# A Minibinder on a DUF4332 Domain: Questions at the Interface

## The covered surface

The patch that this binder covers is mixed in character: small nonpolar side chains lie among lysines, an arginine and glutamates. It belongs to a DUF4332 domain-containing protein, the target throughout. The binder is a 93-residue minibinder. Both structures and outcomes are computed, not measured: each binding verdict is drawn from how the interface looks in a predicted structure.

Target sequence: MASYSIVAIEGIGAVFAEKLKAAGVTTTEKLLERGKDPKGRKELALVSGVDEARILKWTNMADLMRIKGIAEEYSELLEAAGVDTVKELRNRKPANLTKALADVNEKRKLVRALPPESVVTGWIEQAKSLPPMMTY

Starting binder sequence: SNIMSDEELLRFHNGRFQLVKRLLKQAIKDKKLEDLKLYIRALRTLIRIFKNLKKKGTKGAKEILAEMQKVLKESKKEKKKLQIEFGDDDDDQ

Predicted structure:
């Protein structure tokens, strides 16, 4: 599983990164391990002092970043189109998702280059091979 | 960079400990067994952090760790009482 520094996640700045580091979370893999279920998110919030809503959002992004090619650039776009977990991604039809991403980006301008359907298909195939990790 | 010194880290997590201690007390009073389990889990994480601070020789870490371990012992006793009252299974320590 790909693992990045937590600062690769959009919205984790220096202050929040230090709080998560103090709690033992420095990578997207560790964030996902700790934040994948509701009790883990509540515990991490208690220990780190970061609110649970931010932890959930960033853990969802860490989950999506397990997919090669999504990284920081497309995770925000996918979230805006209603795809915020690997489980949701694997259940989307490539053509429909590609259209939804285009529609969202027209309004919000989150990326300079839209992913073509072939790239979106590749993401969905990866999502089907990965075990679902998030619970709510 | 925003790297905390060991003394800053101790103060920060002692603050988290004081919050968790208040939450444990409230969960016991309100008989919220699932909350109590959650706060005990958070306290165990704080204990591991303070064991490391003590190992590094951080001033005050030994005394705070001793208090954390006392609170953990008392909280586990109260959890056991609630588990018996509600007919819940024993969990790990």
């Amino acid at each position: 599983m790909a693992s990045y520094s937590i600062v690769a996640i959009e919205g984790i700045g220096a202050v929040f990164a230090e709080k998560l580091k103090a709690a033992g979370v420095t990578t997207t893999e560790k964030l996902l391990e700790r934040g994948k279920d509701p009790k883990g998110r509540k515990e991490l919030a208690l220990v780190s002092g970061v609110d649970e809503a931010r932890i959930l959002k960033w853990t969802n992004m860490a989950d999506l970043m397990r997919i090669k090619g999504i990284a920081e650039e497309y995770s925000e776009l996918l979230e805006a189109a209603g795809v915020d977990t690997v489980k949701e991604l694997r259940n989307r039809k490539p053509a429909n998702l590609t259209k939804a991403l285009a529609d969202v980006n027209e309004k919000r301008k989150l990326v300079r280059a839209l992913p073509p359907e072939s790239v979106v298909t590749g993401w969905i195939e990866q999502a089907k091979s990965l075990p679902p990790m998030m619970t709510y | 960079s925003n790297i905390m010194s060991d003394e800053e880290l101790l103060r920060f997590h002692n603050g988290r400990f004081q919050l968790v201690k208040r939450l444990l007390k409230q969960a016991i009073k309100d008989k919220k067994l699932e909350d109590l389990k959650l706060y005990i889990r958070a306290l165990r994480t704080l204990i591991r952090i303070f064991k490391n601070l003590k190992k590094k020789g951080t001033k005050g870490a030994k005394e705070i760790l001793a208090e954390m371990q006392k609170v953990l012992k008392e909280s586990k006793k109260e959890k056991k009482k609630l588990q018996i009252e509600f007919g819940d299974d024993d969990d790990d320590q």

On the target, one helix offers Glu18, Lys19, Ala22 and Ala23. A second stretch, from Arg34 to Gly49, adds Lys39, Lys42, Glu43, Leu46, Val47 and Ser48. The starting binder meets them with an N-terminal loop and two helices. In its model, binder Asn2 and Met4 lie against target Glu18, binder Phe12 against Ser48, and binder Tyr39 and Ala42 against Leu46. Binder Arg16 hydrogen-bonds to the backbone of Leu46, while binder Glu34 and Arg41 form salt bridges with Lys39 and Glu43.

Each trial changes the best design so far, called the incumbent, and is compared with it.

## Binder helix 2 and the N-terminal loop

Trial 1. The substitution is T45V, in binder helix 2. Thr45 hydrogen-bonds to target Glu43 and packs against target Val47. Where does the variant stand relative to the incumbent in binding the target?

Prediction: behind the incumbent, which stays as it is. The variant's modelled placement is too uncertain for its contacts to be read. Valine's side chain cannot hydrogen-bond, so losing the link to Glu43 may contribute, but that inference is tentative.

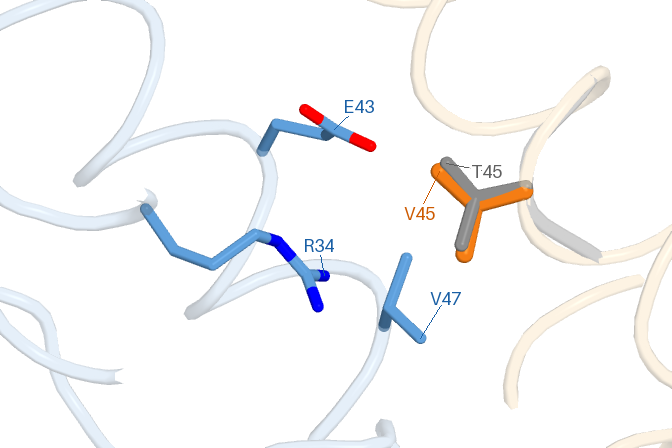
T45V laid onto the earlier design's pose, with target residues Arg34, Glu43 and Val47; the old side chain is gray, the new one orange and the target blue. The close-ups each come from a single predicted structure, whose polar contacts are dashed; only those that persist from model to model count as bonds in the text.

Trial 2. The substitution is I3L, in the binder's N-terminal loop, where Ile3 only grazes target Glu18. Evaluate how it affects the binder compared with the incumbent.

Prediction: it probably outperforms the incumbent, and I3L is carried forward. Leu3 now rests against target Ala14 and Val15, and its backbone hydrogen-bonds to Glu18. Elsewhere, binder His13 loses its hydrogen bond to the backbone of Ala22, and binder Arg41 loses its salt bridge with Glu43. The likely reason is that the new nonpolar contact outweighs those losses.

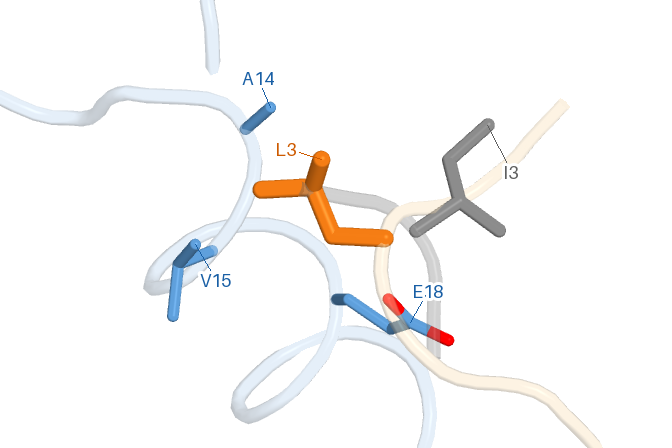
I3L, with the old binder laid onto the new pose and target residues Ala14, Val15 and Glu18 drawn.

## Binder helix 1 and its neighbor across the interface

Trial 3. The substitution is H13F, in binder helix 1. In the incumbent, His13 packs against target Ala22. Is the variant better than, worse than or the same as the incumbent?

Prediction: better, and by a large margin, so H13F is carried forward. Phe13 reaches target Lys19, Ala22 and Val47. Binder Arg41 now packs against Glu43 and binder Ile49 against Ala23, while binder Met4 gives up its contact with Glu18. A plausible reason is that phenylalanine, larger and less polar than histidine, covers more of this largely nonpolar spot.

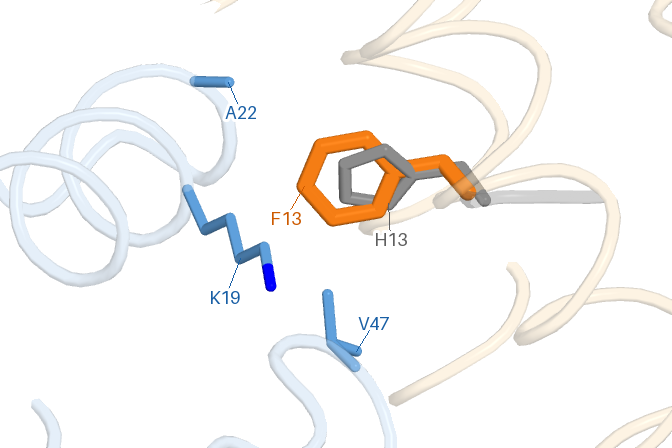
H13F, with target residues Lys19, Ala22 and Val47 drawn.

Trial 4. The substitution is L19K, further along binder helix 1, where Leu19 holds no steady contact with the target. Does it strengthen or weaken the complex?

Prediction: it is expected to do neither, and the incumbent stays. Lys19 of the binder does no more than brush target Leu46. With so little contact before or after, the side chain probably has little influence here.

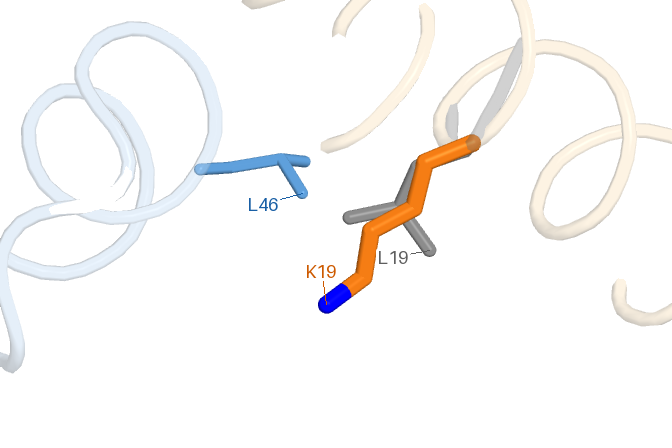
L19K, with target residue Leu46 drawn.

Trial 5. Two substitutions come together: L9M in binder helix 1 and L38I in binder helix 2. Leu9 has no steady target contact; Leu38 packs against target Lys42, Glu43 and Leu46. Where does the double variant stand relative to the incumbent?

Prediction: ahead of the incumbent, and both substitutions are carried forward. Met9 now packs against target Glu18. Ile38 keeps Lys42 and Glu43, gains Lys39 and gives up Leu46. Binder Thr45 also gains a hydrogen bond to target Arg34. The added contacts may account for the gain, but the pair was tried only as a pair, so neither change can be credited alone.

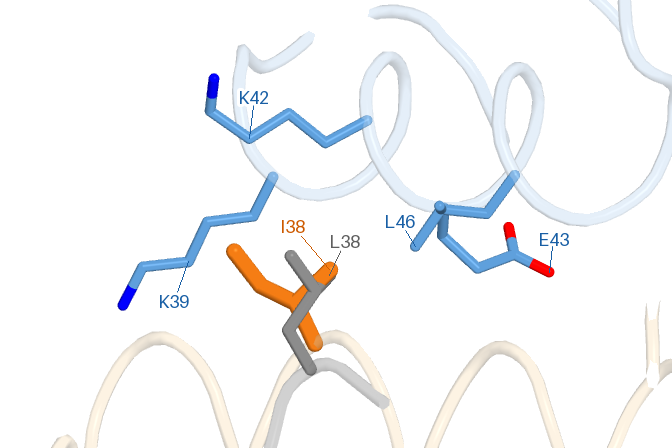
L38I, with target residues Lys39, Lys42, Glu43 and Leu46 drawn.

## The loop, Tyr39 and the helix 1 face

Trial 6. Two substitutions come together: N2E in the binder's loop and Y39E in helix 2. Asn2 barely meets target Glu18, while Tyr39 packs against target Leu46. Evaluate how the pair affects the binder compared with the incumbent.

Prediction: it probably underperforms the incumbent by a wide margin, so neither substitution is kept. The model gives no dependable placement from which to read new contacts. By inference, the pair puts one acid near Glu18, which carries the same charge, and another where an aromatic ring had met nonpolar Leu46. The trial cannot divide the damage between them.

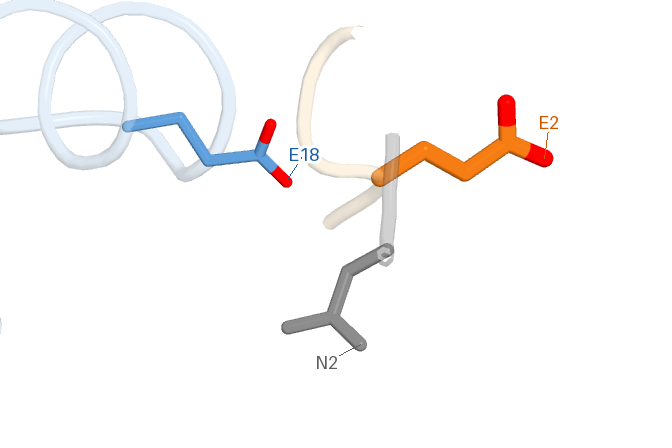
N2E laid onto the earlier design's pose, with target residue Glu18 drawn.

Trial 7. The substitution is R16H, in binder helix 1. The side chain of Arg16 hydrogen-bonds to the backbone of target Leu46. Is the variant better than, worse than or the same as the incumbent?

Prediction: worse, and by a large margin; Arg16 stays. Yet His16 is modelled with the same hydrogen bond to the Leu46 backbone, and no other contact is seen to change. The contacts therefore leave this result unexplained.

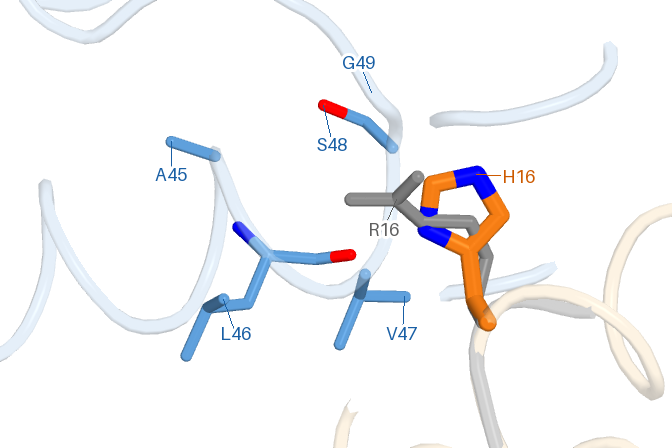
R16H, with target residues Ala45, Leu46, Val47, Ser48 and Gly49 drawn.

Trial 8. The substitution is F12M, in binder helix 1, where Phe12 packs against target Lys19 and Ser48. Does it strengthen or weaken the complex?

Prediction: it is expected to weaken it severely, and Phe12 stays. Met12 keeps Lys19 but loses Ser48. Nearby, binder Phe13 lets go of Lys19, and binder Thr45 loses both its packing on Ala23 and its hydrogen bond to Arg34; binder Met4 regains Glu18. A likely reason is that methionine, lacking an aromatic ring, does not fill the place of phenylalanine.

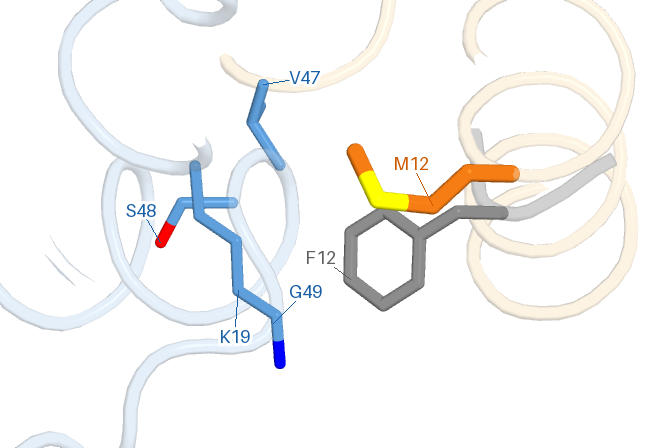
F12M, with target residues Lys19, Val47, Ser48 and Gly49 drawn.

## Helix 3, and the middle of helices 1 and 2

Trial 9. The substitution is A66K, in binder helix 3, where Ala66 makes no steady contact with the target. Where does the variant stand relative to the incumbent?

Prediction: level with the incumbent, which stays. Lys66 makes no steady contact either. A side chain that does not meet the target in either form probably has little direct say in binding.

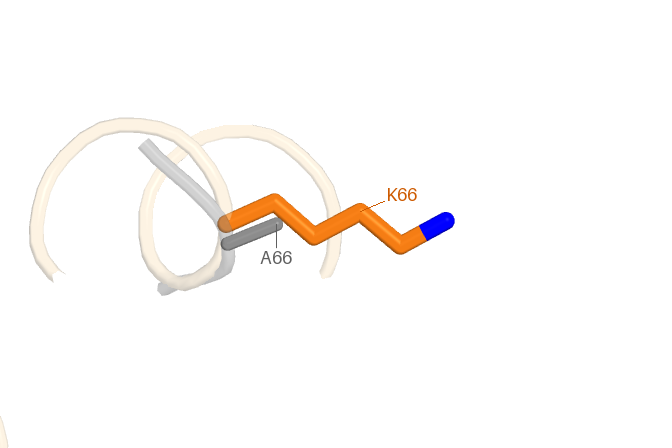
A66K, with no target residue close enough to be drawn.

Trial 10. The substitution is L19P, in binder helix 1, where Leu19 barely reaches target Leu46. Evaluate how it affects the binder compared with the incumbent.

Prediction: it probably matches the incumbent, which stays. Pro19 has no steady target contact. Around it, binder Met4 gains Val15, Met9 gains Ala22 and Arg16 gains Val47, while binder Phe12 loses Ser48 and binder Leu46 loses Val47. These gains and losses may roughly cancel. Proline generally suits the middle of a helix poorly, so the result deserves caution.

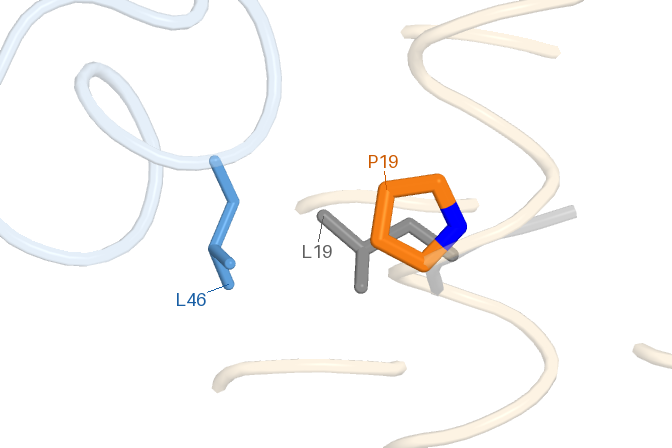
L19P, with target residue Leu46 drawn.

Trial 11. The substitution is T45V, now made in the current incumbent. Here Thr45 packs against target Ala23 and Val47 and hydrogen-bonds to Arg34 and Glu43. Is the variant better than, worse than or the same as the incumbent?

Prediction: about the same, so Thr45 stays. Val45 keeps its packing on Ala23 and Val47 but loses both hydrogen bonds, and binder Ile38 loses its contact with Glu43. The retained packing may be what matters more in this design. The same substitution is predicted to be worse in the starting binder, so its effect seems to depend on its surroundings.

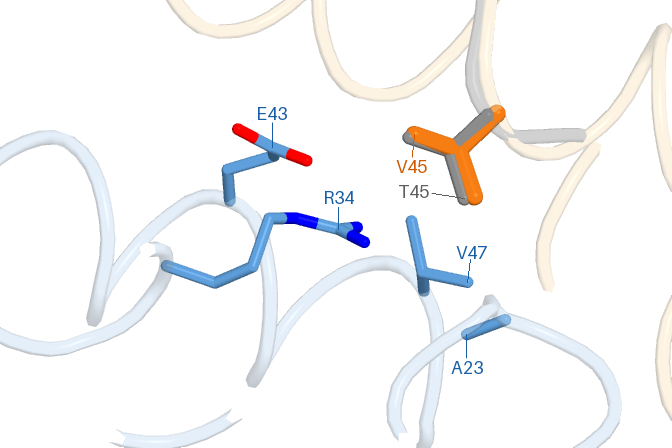
T45V in the later design, with target residues Ala23, Arg34, Glu43 and Val47 drawn.

Trial 12. Two substitutions come together: L23M in binder helix 1 and A42G in binder helix 2. Leu23 grazes target Leu46, and Ala42 packs against the same residue. Does the pair strengthen or weaken the complex?

Prediction: it is expected to do neither, and the incumbent stays. Met23 now packs against Leu46, whereas Gly42 has only slight contact with Glu43 and Val47. Binder Leu19 and Val20 also move onto Leu46. New nonpolar contact there may make up for what the smaller glycine gives away, though the two effects are not separated.

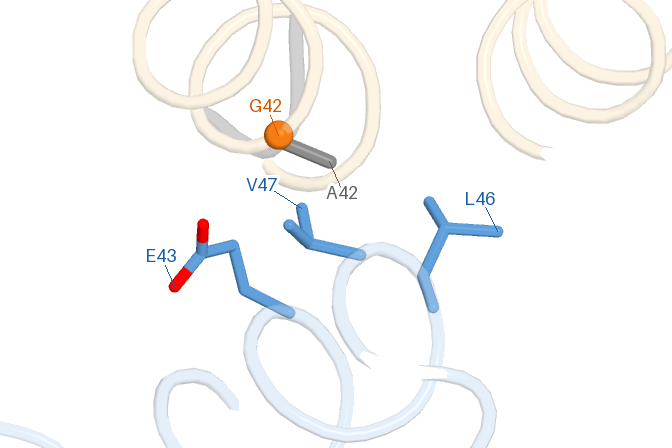
A42G, with target residues Glu43, Leu46 and Val47 drawn.

## The helix 1 face and the edge of helix 2

Trial 13. Two substitutions come together: F13N in binder helix 1 and I38Y in binder helix 2. Phe13 packs against target Lys19, Ala22 and Val47; Ile38 packs against Lys39, Lys42 and Glu43. Where does the double variant stand relative to the incumbent?

Prediction: far behind the incumbent, so neither substitution is kept. The modelled placement is not secure enough to show what Asn13 or Tyr38 touches. Swapping a large nonpolar ring for small, polar asparagine is a plausible source of harm, but this trial cannot separate it from the change at position 38.

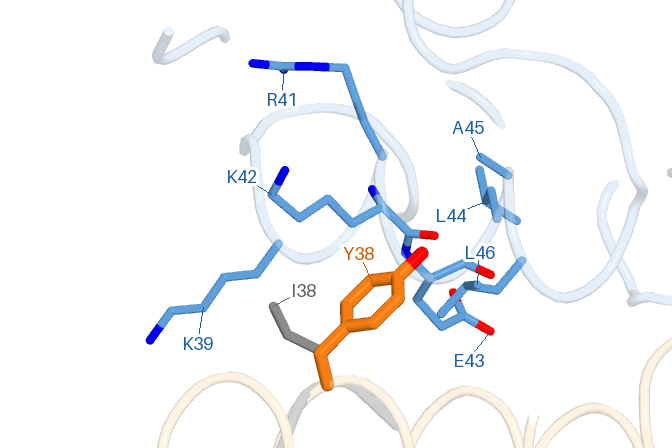
I38Y laid onto the earlier design's pose, with target residues Lys39, Arg41, Lys42, Glu43, Leu44, Ala45 and Leu46 drawn.

Trial 14. The substitution is F12Y, in binder helix 1, where Phe12 packs against target Lys19 and Ser48. Evaluate how it affects the binder compared with the incumbent.

Prediction: it probably matches the incumbent, and Phe12 stays. Tyr12 keeps both contacts and adds a hydrogen bond to the backbone of Ser48. Binder Met4 gains Glu18 and binder Arg16 gains Gly49. In exchange, binder Leu3 loses Val15 and its backbone hydrogen bond to Glu18, and binder Thr45 loses its hydrogen bond to Arg34. Keeping the aromatic ring probably preserves most of what this position supplies.

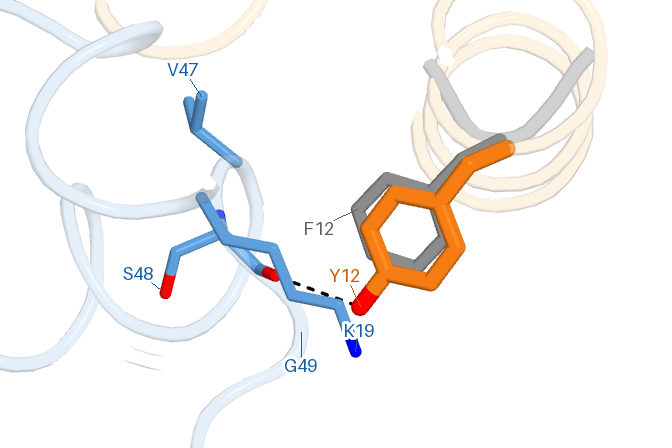
F12Y, with target residues Lys19, Val47, Ser48 and Gly49 drawn.

Trial 15. The substitution is R48L, in binder helix 2. Arg48 sits near target Arg34, which has the same charge. Is the variant better than, worse than or the same as the incumbent?

Prediction: about the same, so Arg48 stays. Leu48 makes no steady target contact. Removing the like-charged neighbor might be expected to help, but no gain is predicted; the repulsion is probably minor.

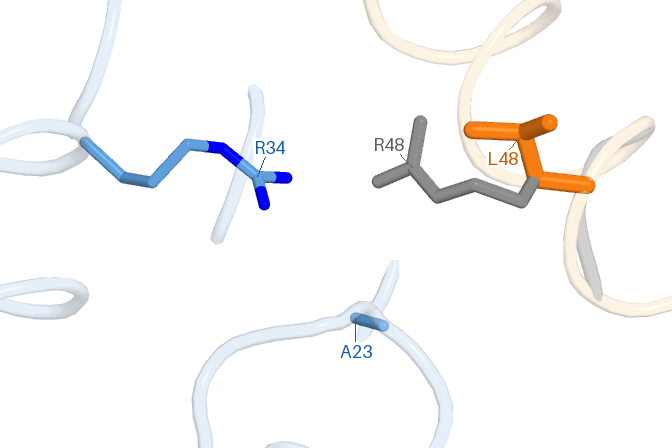
R48L, with target residues Ala23 and Arg34 drawn.

Trial 16. The substitution is F13S, in binder helix 1, on its own. Phe13 packs against target Lys19, Ala22 and Val47. Does it strengthen or weaken the complex?

Prediction: it is expected to weaken it severely, and Phe13 stays. Ser13 holds no steady target contact. Binder Met4 gains Glu18, and binder Met9 and Phe12 gain Ala22, but Leu3 loses Val15, Met9 loses Glu18 and Phe12 loses Ser48. Serine is probably too small and polar to replace the ring's nonpolar contact.

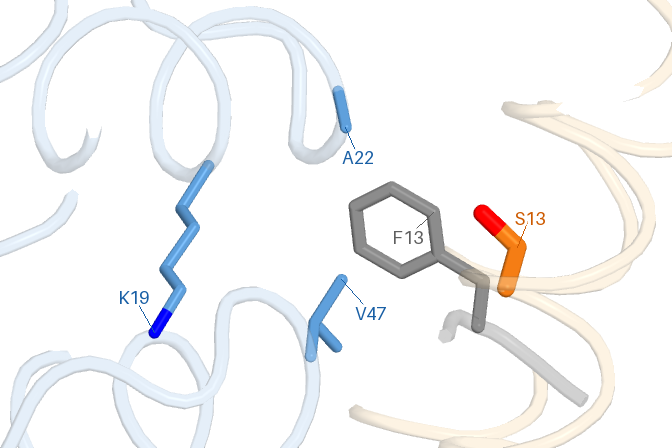
F13S, with target residues Lys19, Ala22 and Val47 drawn.

Trial 17. The substitution is L46Q, in binder helix 2, where Leu46 packs against target Val47. Where does the variant stand relative to the incumbent?

Prediction: behind the incumbent, so Leu46 stays. Gln46 barely meets Val47, and binder Ile38 loses Glu43. A polar side chain facing nonpolar Val47 is a likely cause. Lost contact alone is a weaker explanation, since L19P also costs Leu46 this packing without a predicted penalty.

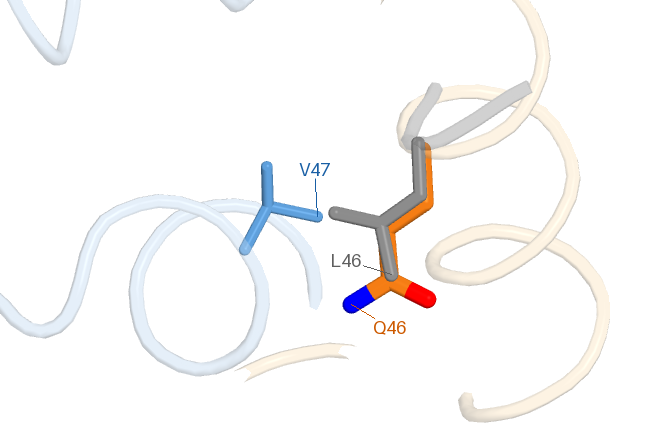
L46Q, with target residue Val47 drawn.

Trial 18. The substitution is R16Q, in binder helix 1, where the side chain of Arg16 hydrogen-bonds to the backbone of target Leu46. Evaluate how it affects the binder compared with the incumbent.

Prediction: it probably matches the incumbent, and Arg16 stays. Gln16 keeps the hydrogen bond to the Leu46 backbone, while binder Thr45 loses its own to Arg34. Retaining the first bond may help, but His16 retains it too and is predicted to be far worse, so that bond cannot be the whole story.

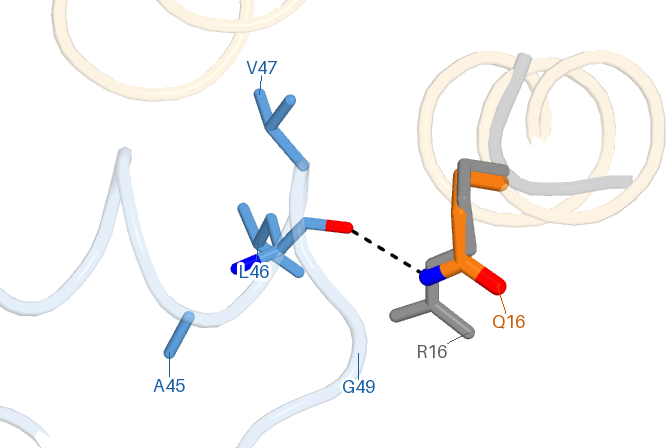
R16Q, with target residues Ala45, Leu46, Val47 and Gly49 drawn.

## The finished interface

The overall best is the design from trial 5, which carries I3L, H13F, L9M and L38I. It is predicted to bind far better than the starting binder.

Final binder sequence: SNLMSDEEMLRFFNGRFQLVKRLLKQAIKDKKLEDLKIYIRALRTLIRIFKNLKKKGTKGAKEILAEMQKVLKESKKEKKKLQIEFGDDDDDQ

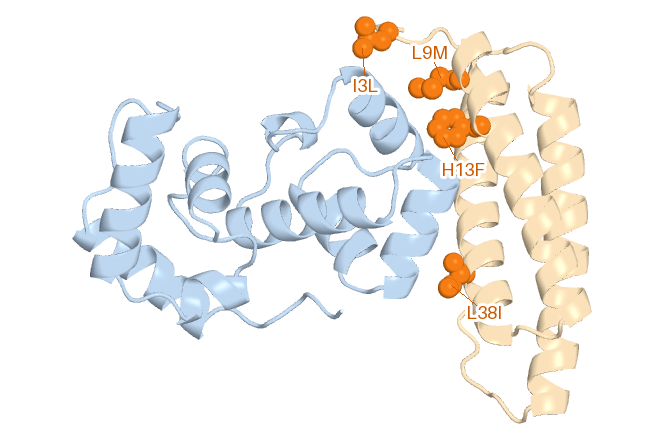
The whole final complex, with the target pale blue, the binder pale orange and the side chains that differ from the start shown as orange spheres.

## What this target wants from a binder

The predictions favor an aromatic pair on binder helix 1. Position 13 needs a large nonpolar ring over target Lys19, Ala22 and Val47: phenylalanine far surpasses histidine, and serine is far worse than phenylalanine. Position 12 accepts phenylalanine or tyrosine against Lys19 and Ser48, but not methionine.

Around that pair, leucine at position 3 is favored over isoleucine, beside Ala14 and Val15. Position 46 favors nonpolar leucine over glutamine, facing Val47. Position 16 accepts arginine or glutamine, but histidine is best avoided, for reasons the contacts do not reveal.

Other lessons are less certain. Met9 and Ile38 are favored as a pair. Glutamates at positions 2 and 39 are best avoided together, though which does the harm is unknown; the same doubt covers tyrosine at 38, tried only alongside asparagine at 13. Position 45 takes threonine or valine in the improved binder, but valine is predicted to be worse in the starting one.

Changes at positions 19, 48 and 66 make little predicted difference, as does the L23M and A42G pair. For a new design, the predictions favor settling the nonpolar contacts with Ala14, Val15, Ala22 and Val47 first, and keeping small polar side chains out of the center of helix 1's face.